The target is CopZ from Bacillales, a small chaperone that ferries copper inside the cell.

Target sequence: MNETVYLDIKGMHCVNCPIKVEKSVSKMNGIIEIDVNWKSEQGCVTYDRNLVSISEITERIGKMGFTAQEVNTIKR

The site covers one face of a CopZ helix and the strand beside it, and it mixes charged, polar and hydrophobic side chains. The binder is a 78-residue miniprotein that meets this surface with its second and third helices and the loop between them.

Starting binder sequence: SMDKAKAIELAERIASRLSGEHAEQMEDVVDLIKVPIRLTPESKENFANFLDELKEAAKDKDKKAVKLIDELKAELFA

Predicted structure:
């Protein structure tokens, strides 16, 4: 079952930081789509929740030296 | 629509003309194009922003790199 979640991603100080995050996350099993916007400091990820959790995704981003948090996500 | 194989070829040719941090950063672009997920318009814009930085750095030094960058941008946004 696929979910789409928005993330606040702080600490990106280079023009290619979004590309690094997208590359790293896109390699995780269960990721369907990811994009990161440097200017808005926001990411949008779609994933299969049977294969990966949002916590695993944010932890991966945190290991890169950034901070990632879910943005006001109330599931319906 | 984007020809993935052509985009990869262009990106690899650009990377081969770079050194240091720019070469490493361009390899991240190559790697992301190769991943079997669909590139969103936002991801393509991220590539364009990075490529614009490379083009500015090369514009008085490597006209071949500038041309390859323009070609890759055209392929990304077909």
């Amino acid at each position: 079952m696929n979910e789409t979640v928005y993330l606040d991603i702080k600490g990106m100080h280079c023009v290619n930081c979004p590309i690094k995050v997208e590359k790293s996350v896109s390699k995780m099993n269960g990721i369907i789509e990811i994009d990161v916007n440097w200017k808005s400091e926001q990411g949008c990820v779609t994933y299969d929740r049977n294969l990966v959790s949002i916590s695993e995704i944010t932890e991966r981003i945190g290991k890169m030296g950034f901070t990632a948090q879910e943005v006001n996500t109330i599931k319906r | 629509s984007m020809d993935k194989a052509k985009a990869i070829e262009l990106a690899e040719r650009i990377a081969s003309r770079l050194s240091g941090e720019h070469a490493e950063q361009m390899e991240d672009v190559v790697d992301l194009i190769k991943v079997p997920i669909r590139l969103t318009p936002e991801s393509k814009e991220n590539f364009a922003n990075f490529l614009d930085e490379l083009k500015e750095a090369a514009k008085d030094k490597d006209k071949k790199a500038v041309k390859l960058i323009d070609e890759l941008k055209a392929e990304l946004f077909a």

Each mutant is compared with its parent, the best design so far. All the structures and effects described here are computed predictions, and none has been checked at the bench.

What does L32Y do to affinity for CopZ? L32 sits in the binder's second helix and rests against target E22. Predicted affinity drops sharply, and the mutant has no reliable bound structure. Tyrosine is longer and stiffer than leucine, and its ring may not fit between the two helices.

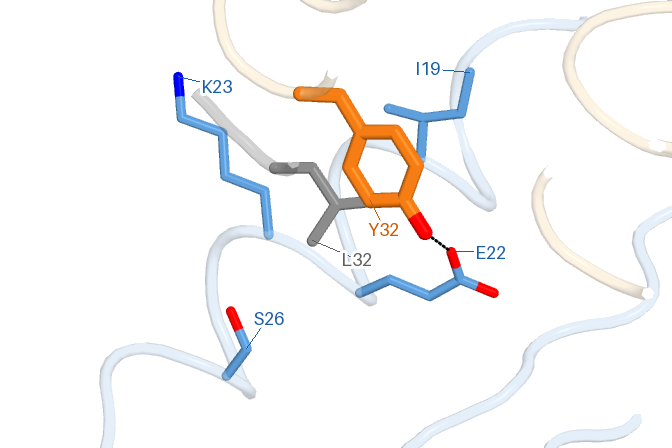
L32Y beside target I19, E22, K23 and S26, with the old side chain in gray, the new one in orange and target residues in blue. The close-ups each come from a single predicted structure, whose polar contacts are dashed; the discussion ignores those that don't recur across predictions.

Does D31E strengthen binding? Binder D31, also in the second helix, forms a salt bridge with target K23. No, predicted binding stays about the same, and the parent is kept. Glutamate still touches K23 but no longer makes the salt bridge, which suggests that this particular bridge is dispensable, at least while a negative charge stays nearby.

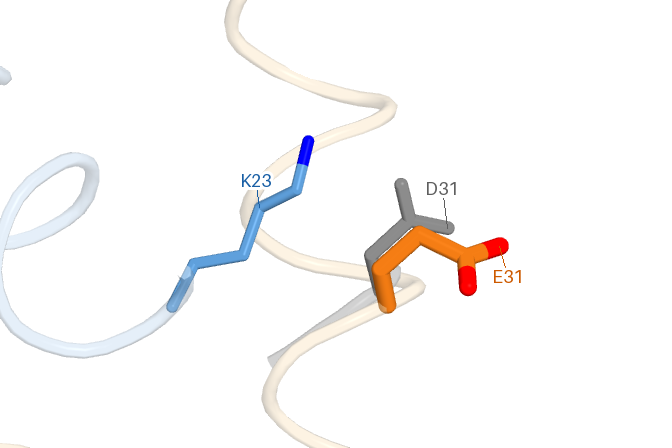
D31E beside target K23.

Does D28P leave binding intact? Binder D28, a turn earlier in that helix, makes its own salt bridge with target K23. Yes, modelled binding is essentially untouched, though the change is not carried forward. Proline lies against target K20 instead, and contacts appear elsewhere: binder Q25 gains a backbone hydrogen bond with target N16, binder N46 meets target I19, and binder F50 meets target V15. These may offset the lost bridge and proline's usual cost in a helix.

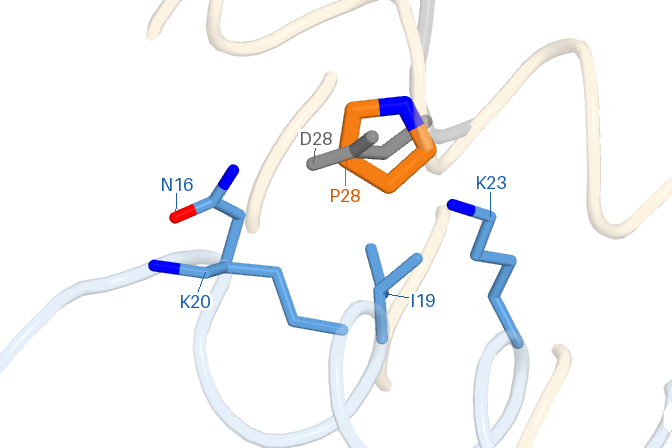
D28P with target N16, I19, K20 and K23.

What is the net effect of I37F? I37, in the binder's loop, nestles against target S26 and I32. The prediction is a net loss in binding, with no dependable placement on CopZ. A compact, branched side chain may suit this spot between the target's helix and strand better than a broad ring.

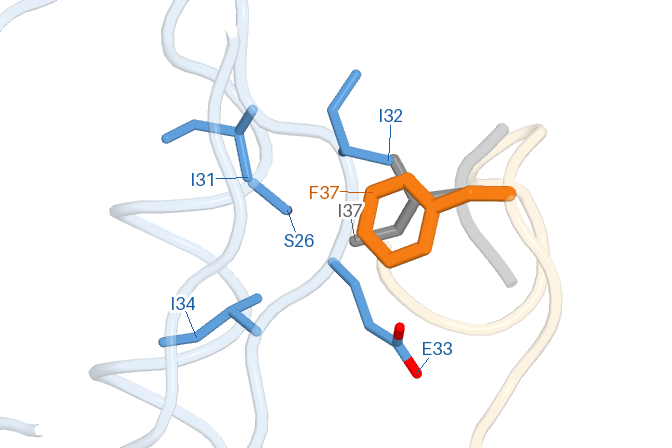
I37F with target S26, I31, I32, E33 and I34.

Does D28K have less affinity than the parent? It replaces a binder aspartate that pairs with target K23. Yes, it is predicted to have far less, and its bound position is uncertain. Reversing the charge puts a lysine near target K20 and K23, so repulsion is a likely cause, and one that the uncharged proline would have avoided.

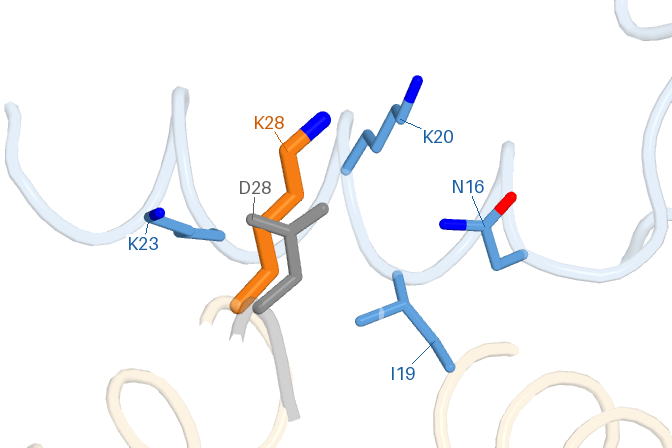
D28K laid onto the parent's pose, with target N16, I19, K20 and K23.

What happens to affinity with N46M? N46, in the binder's third helix, touches target P18 and hydrogen bonds to both target E22 and the backbone of target V36. Computed affinity falls steeply, and no convincing complex emerges. Methionine cannot reproduce the amide's hydrogen bonds, so it probably leaves polar groups on the target without partners.

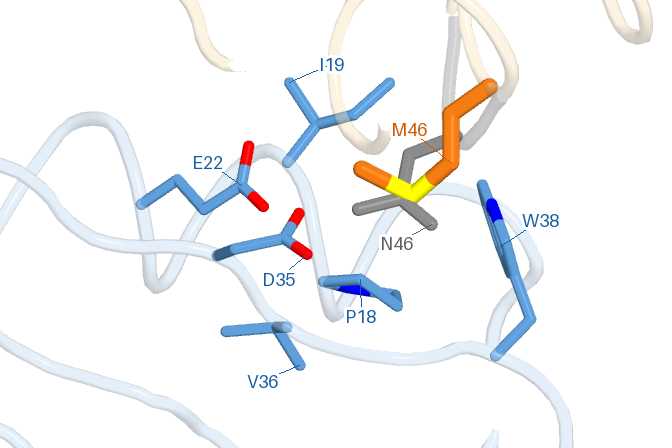
N46M with target P18, I19, E22, D35, V36 and W38.

Does N46D make binding stronger? This swaps the same binder asparagine, with its links to target E22 and V36, for an acid of nearly identical shape. No, predicted binding gets much weaker, again without a trustworthy structure. Charged aspartate lacks the amide's hydrogen bond donor and would face the negative E22. Together, the two mutants suggest that this position needs the amide's chemistry, and that shape alone is not enough.

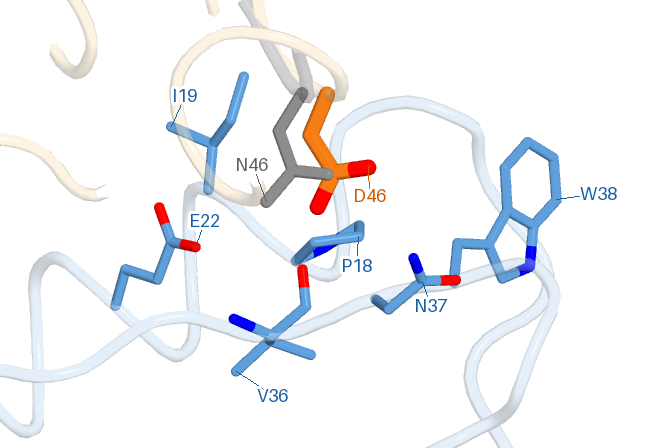
N46D laid onto the parent's pose, with target P18, I19, E22, V36, N37 and W38.

Is binding preserved with Q25K? Q25, in the binder's second helix, lies against target N16 and hydrogen bonds to it. No, modelled binding is badly impaired, and the mutant cannot be placed with confidence. Lysine may be a poor partner for N16, and it adds positive charge opposite a target helix that already carries lysines.

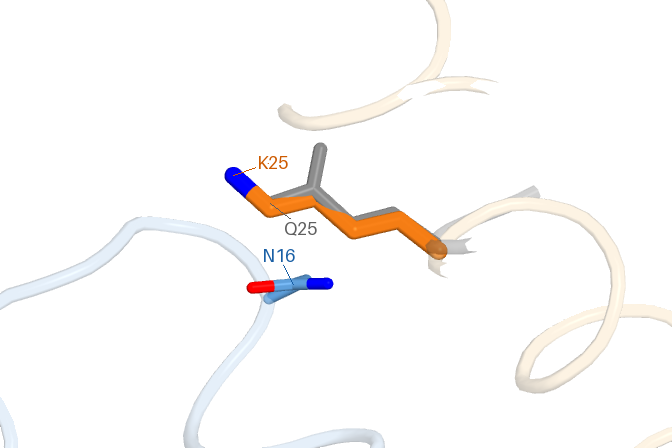
Q25K beside target N16.

How does binding come out overall with L32G? This removes the binder side chain that rests on target E22. The result is a large predicted loss, with no well-defined bound arrangement. Glycine probably leaves a gap and loosens the helix. With tyrosine also faring badly, the position seems to call for something close to leucine's size.

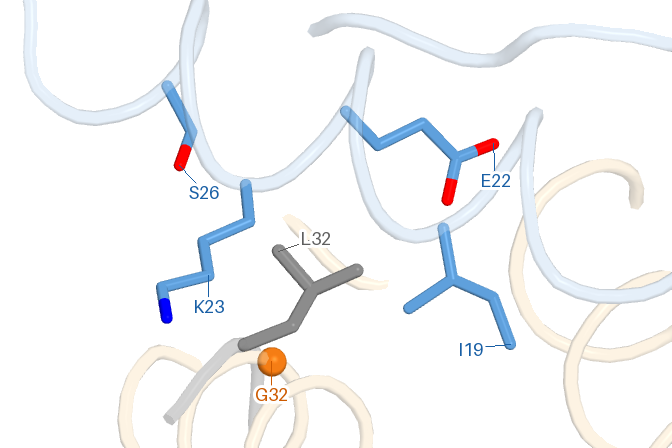
L32G laid onto the parent's pose, with target I19, E22, K23 and S26.

Does E42Q hold the target less tightly than the parent does? E42, in the binder's third helix, touches target D35 and N37 and hydrogen bonds to N37, with its negative charge close to that of D35. No, it is predicted to hold more tightly, and it becomes the new parent. Glutamine keeps those contacts and the hydrogen bond, and also reaches target V36. The likely benefit is that it removes the repulsion while preserving the side chain's length.

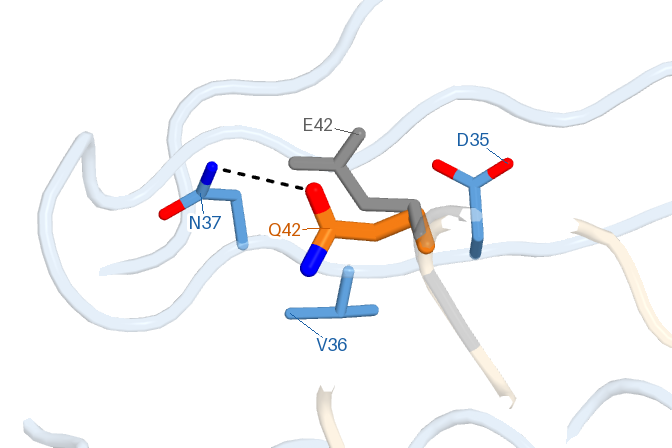
E42Q with target D35, V36 and N37.

What does S43F do to affinity? In the parent, which now carries E42Q, binder S43 hydrogen bonds from the third helix to target E22. Expected affinity is greatly reduced, and no reliable complex is found. Phenylalanine gives up the hydroxyl and probably crowds a closely fitted polar spot.

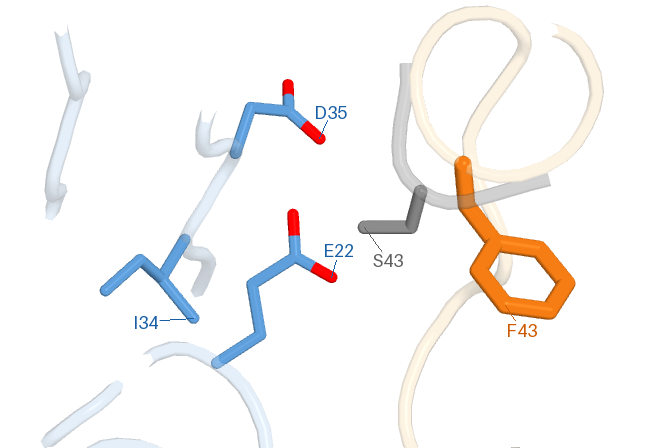
S43F with target E22, I34 and D35.

Does Q42A tighten binding? Binder Q42 lies along target D35, V36 and N37 and hydrogen bonds to N37. No, predicted binding weakens, so glutamine stays. Alanine touches only D35. Since it is also uncharged, glutamine's advantage over it probably comes from its reach and its hydrogen bond.

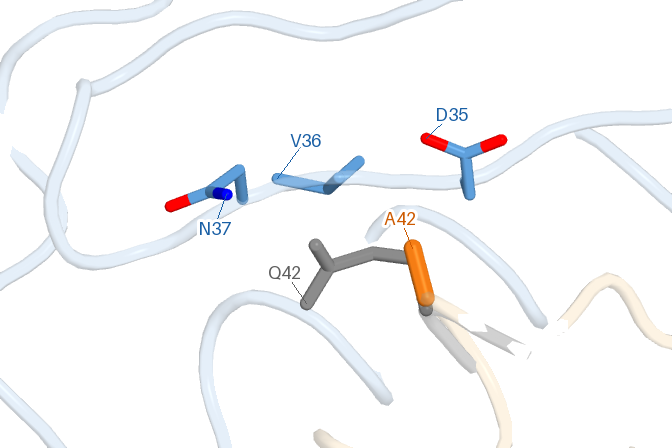
Q42A with target D35, V36 and N37.

Does binding hold up with D28A? In this parent, binder D28 still forms its salt bridge with target K23. No, computed binding suffers. Alanine touches K23 but has no charge to pair with it. Elsewhere, binder V35 loses contact with target S26, while binder R38 picks up target E33. The bridge therefore seems useful, though the proline mutant suggests that other contacts can make up for its loss.

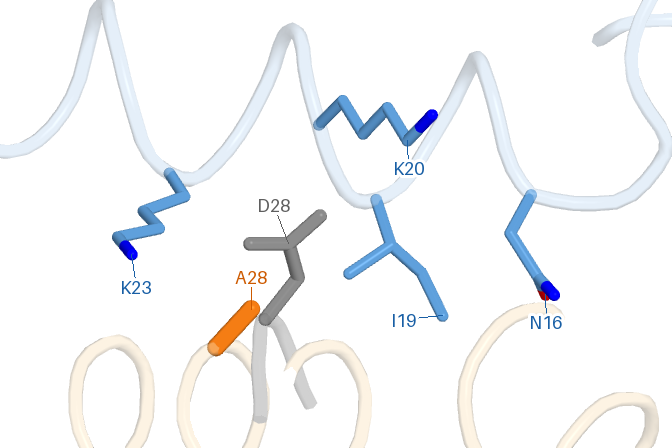
D28A with target N16, I19, K20 and K23.

What is the net result of S43Y? Here the binder serine that hydrogen bonds to target E22 gives way to another side chain with a hydroxyl. The outcome is a heavy loss in predicted binding, with the bound geometry unresolved. Tyrosine carries its hydroxyl at the far end of a ring, probably too far out to stand in for serine's.

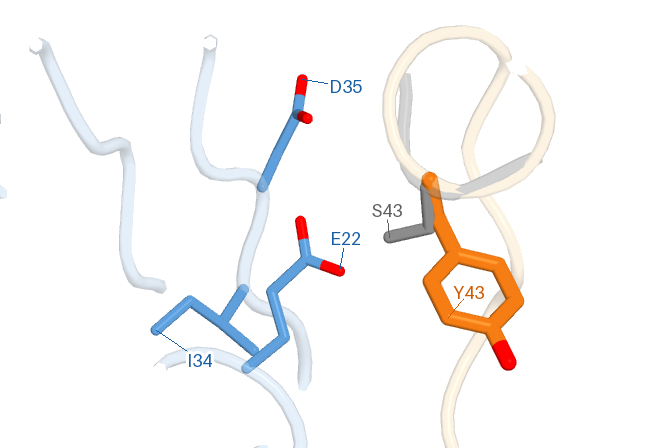
S43Y with target E22, I34 and D35.

Does F47Y retain less affinity than the parent? F47, in the binder's third helix, leans on target I19. Yes, it is predicted to retain less. Tyrosine still meets I19, and binder R38 gains a contact with target E33, so the contacts do not explain the decline. One possibility is that the added hydroxyl sits poorly in hydrophobic surroundings.

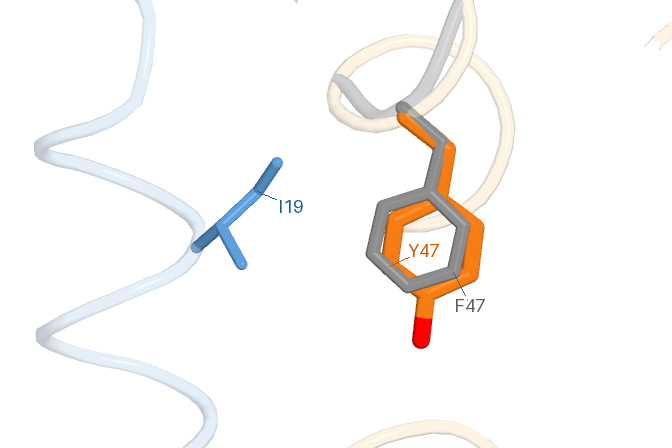
F47Y beside target I19.

How does F47M affect affinity? It trades the binder ring that contacts target I19 for a flexible, nonpolar chain. Predicted affinity rises greatly, and this mutant becomes the parent, carrying E42Q/F47M. Methionine only grazes I19, so direct contact does not account for the gain. A slimmer side chain may let the binder's helices, or the neighboring interface residues, settle more comfortably.

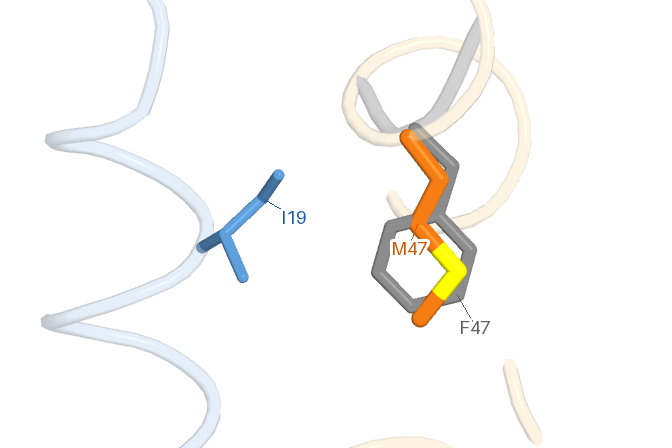
F47M beside target I19.

Does V35I strengthen binding? In the new parent, V35 in the binder's loop touches target S26 and K27. No, modelled binding is about the same, and valine stays. Isoleucine keeps S26 and exchanges K27 for target K23, which looks like an even trade between similar side chains.

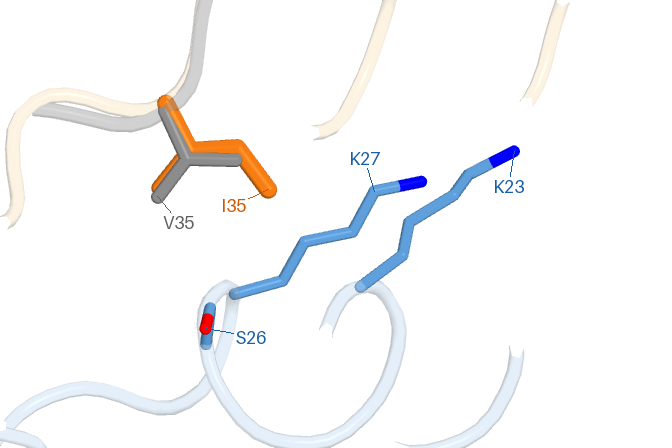
V35I with target K23, S26 and K27.

Does S43W leave binding intact? In this parent, binder S43 hydrogen bonds to target E22 and to the backbone of target I34. No, predicted binding is impaired, and the change is dropped. Tryptophan loses both bonds and only brushes target E22, I34 and D35. Meanwhile, binder R38 gains a backbone-to-backbone hydrogen bond with target I32 and a contact with target E33. That may be why the loss is milder than with the other rings, although the parent differs too.

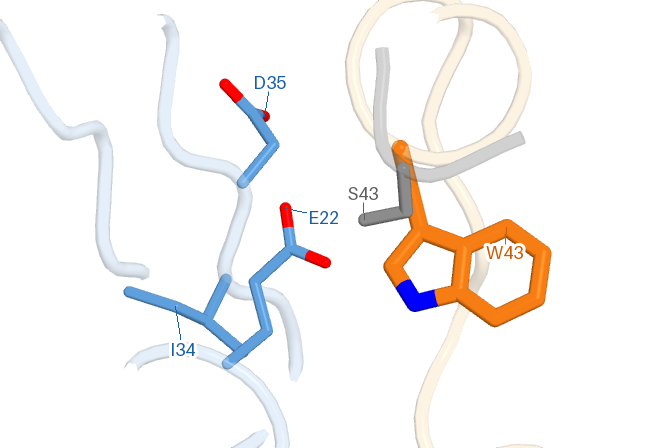
S43W with target E22, I34 and D35.

The best design overall is E42Q/F47M. It is predicted to bind far better than the starting design, and its interface is modelled with confidence.

Final binder sequence: SMDKAKAIELAERIASRLSGEHAEQMEDVVDLIKVPIRLTPQSKENMANFLDELKEAAKDKDKKAVKLIDELKAELFA

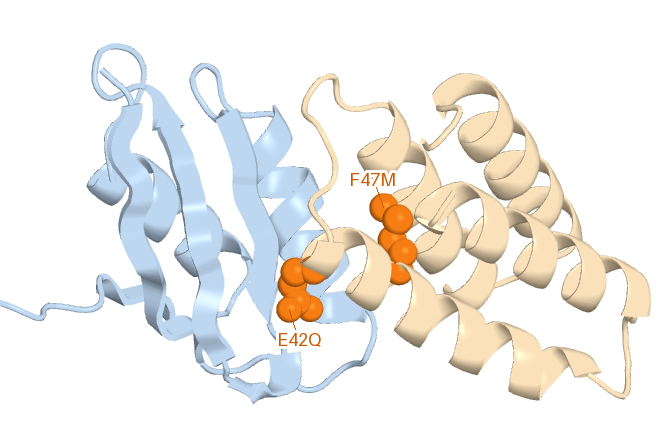
The whole final complex, with the target in pale blue, the binder in pale orange and the side chains changed by E42Q/F47M as orange spheres.

So what does CopZ want from a binder? Along the target's strand and around its E22, the predictions favor uncharged hydrogen bonding groups of the proper length. Binder T40 bonds to target D35 and binder Q42 to target N37, while binder S43 and N46 each link target E22 to the strand's backbone. The things to avoid here are acids at binder positions 42 and 46, aromatic rings at 43, and nonpolar replacements that give up these bonds.

Along the target's helix, the predictions favor negative charge facing target K23, supplied by binder D28 and D31. Glutamate is tolerated at 31 and proline at 28, but alanine at 28 is costly, and lysine there or in place of binder Q25 is much more so.

For hydrophobic packing, the predictions favor medium-sized side chains at binder L32, V35 and I37, with isoleucine also acceptable at 35. The rings tried at 32 and 37 do poorly, as does glycine at 32. Binder V29 and F50 cover target I19, though neither was varied. Next to them, at binder position 47, flexible methionine is preferred to phenylalanine or tyrosine, even though it hardly reaches the target.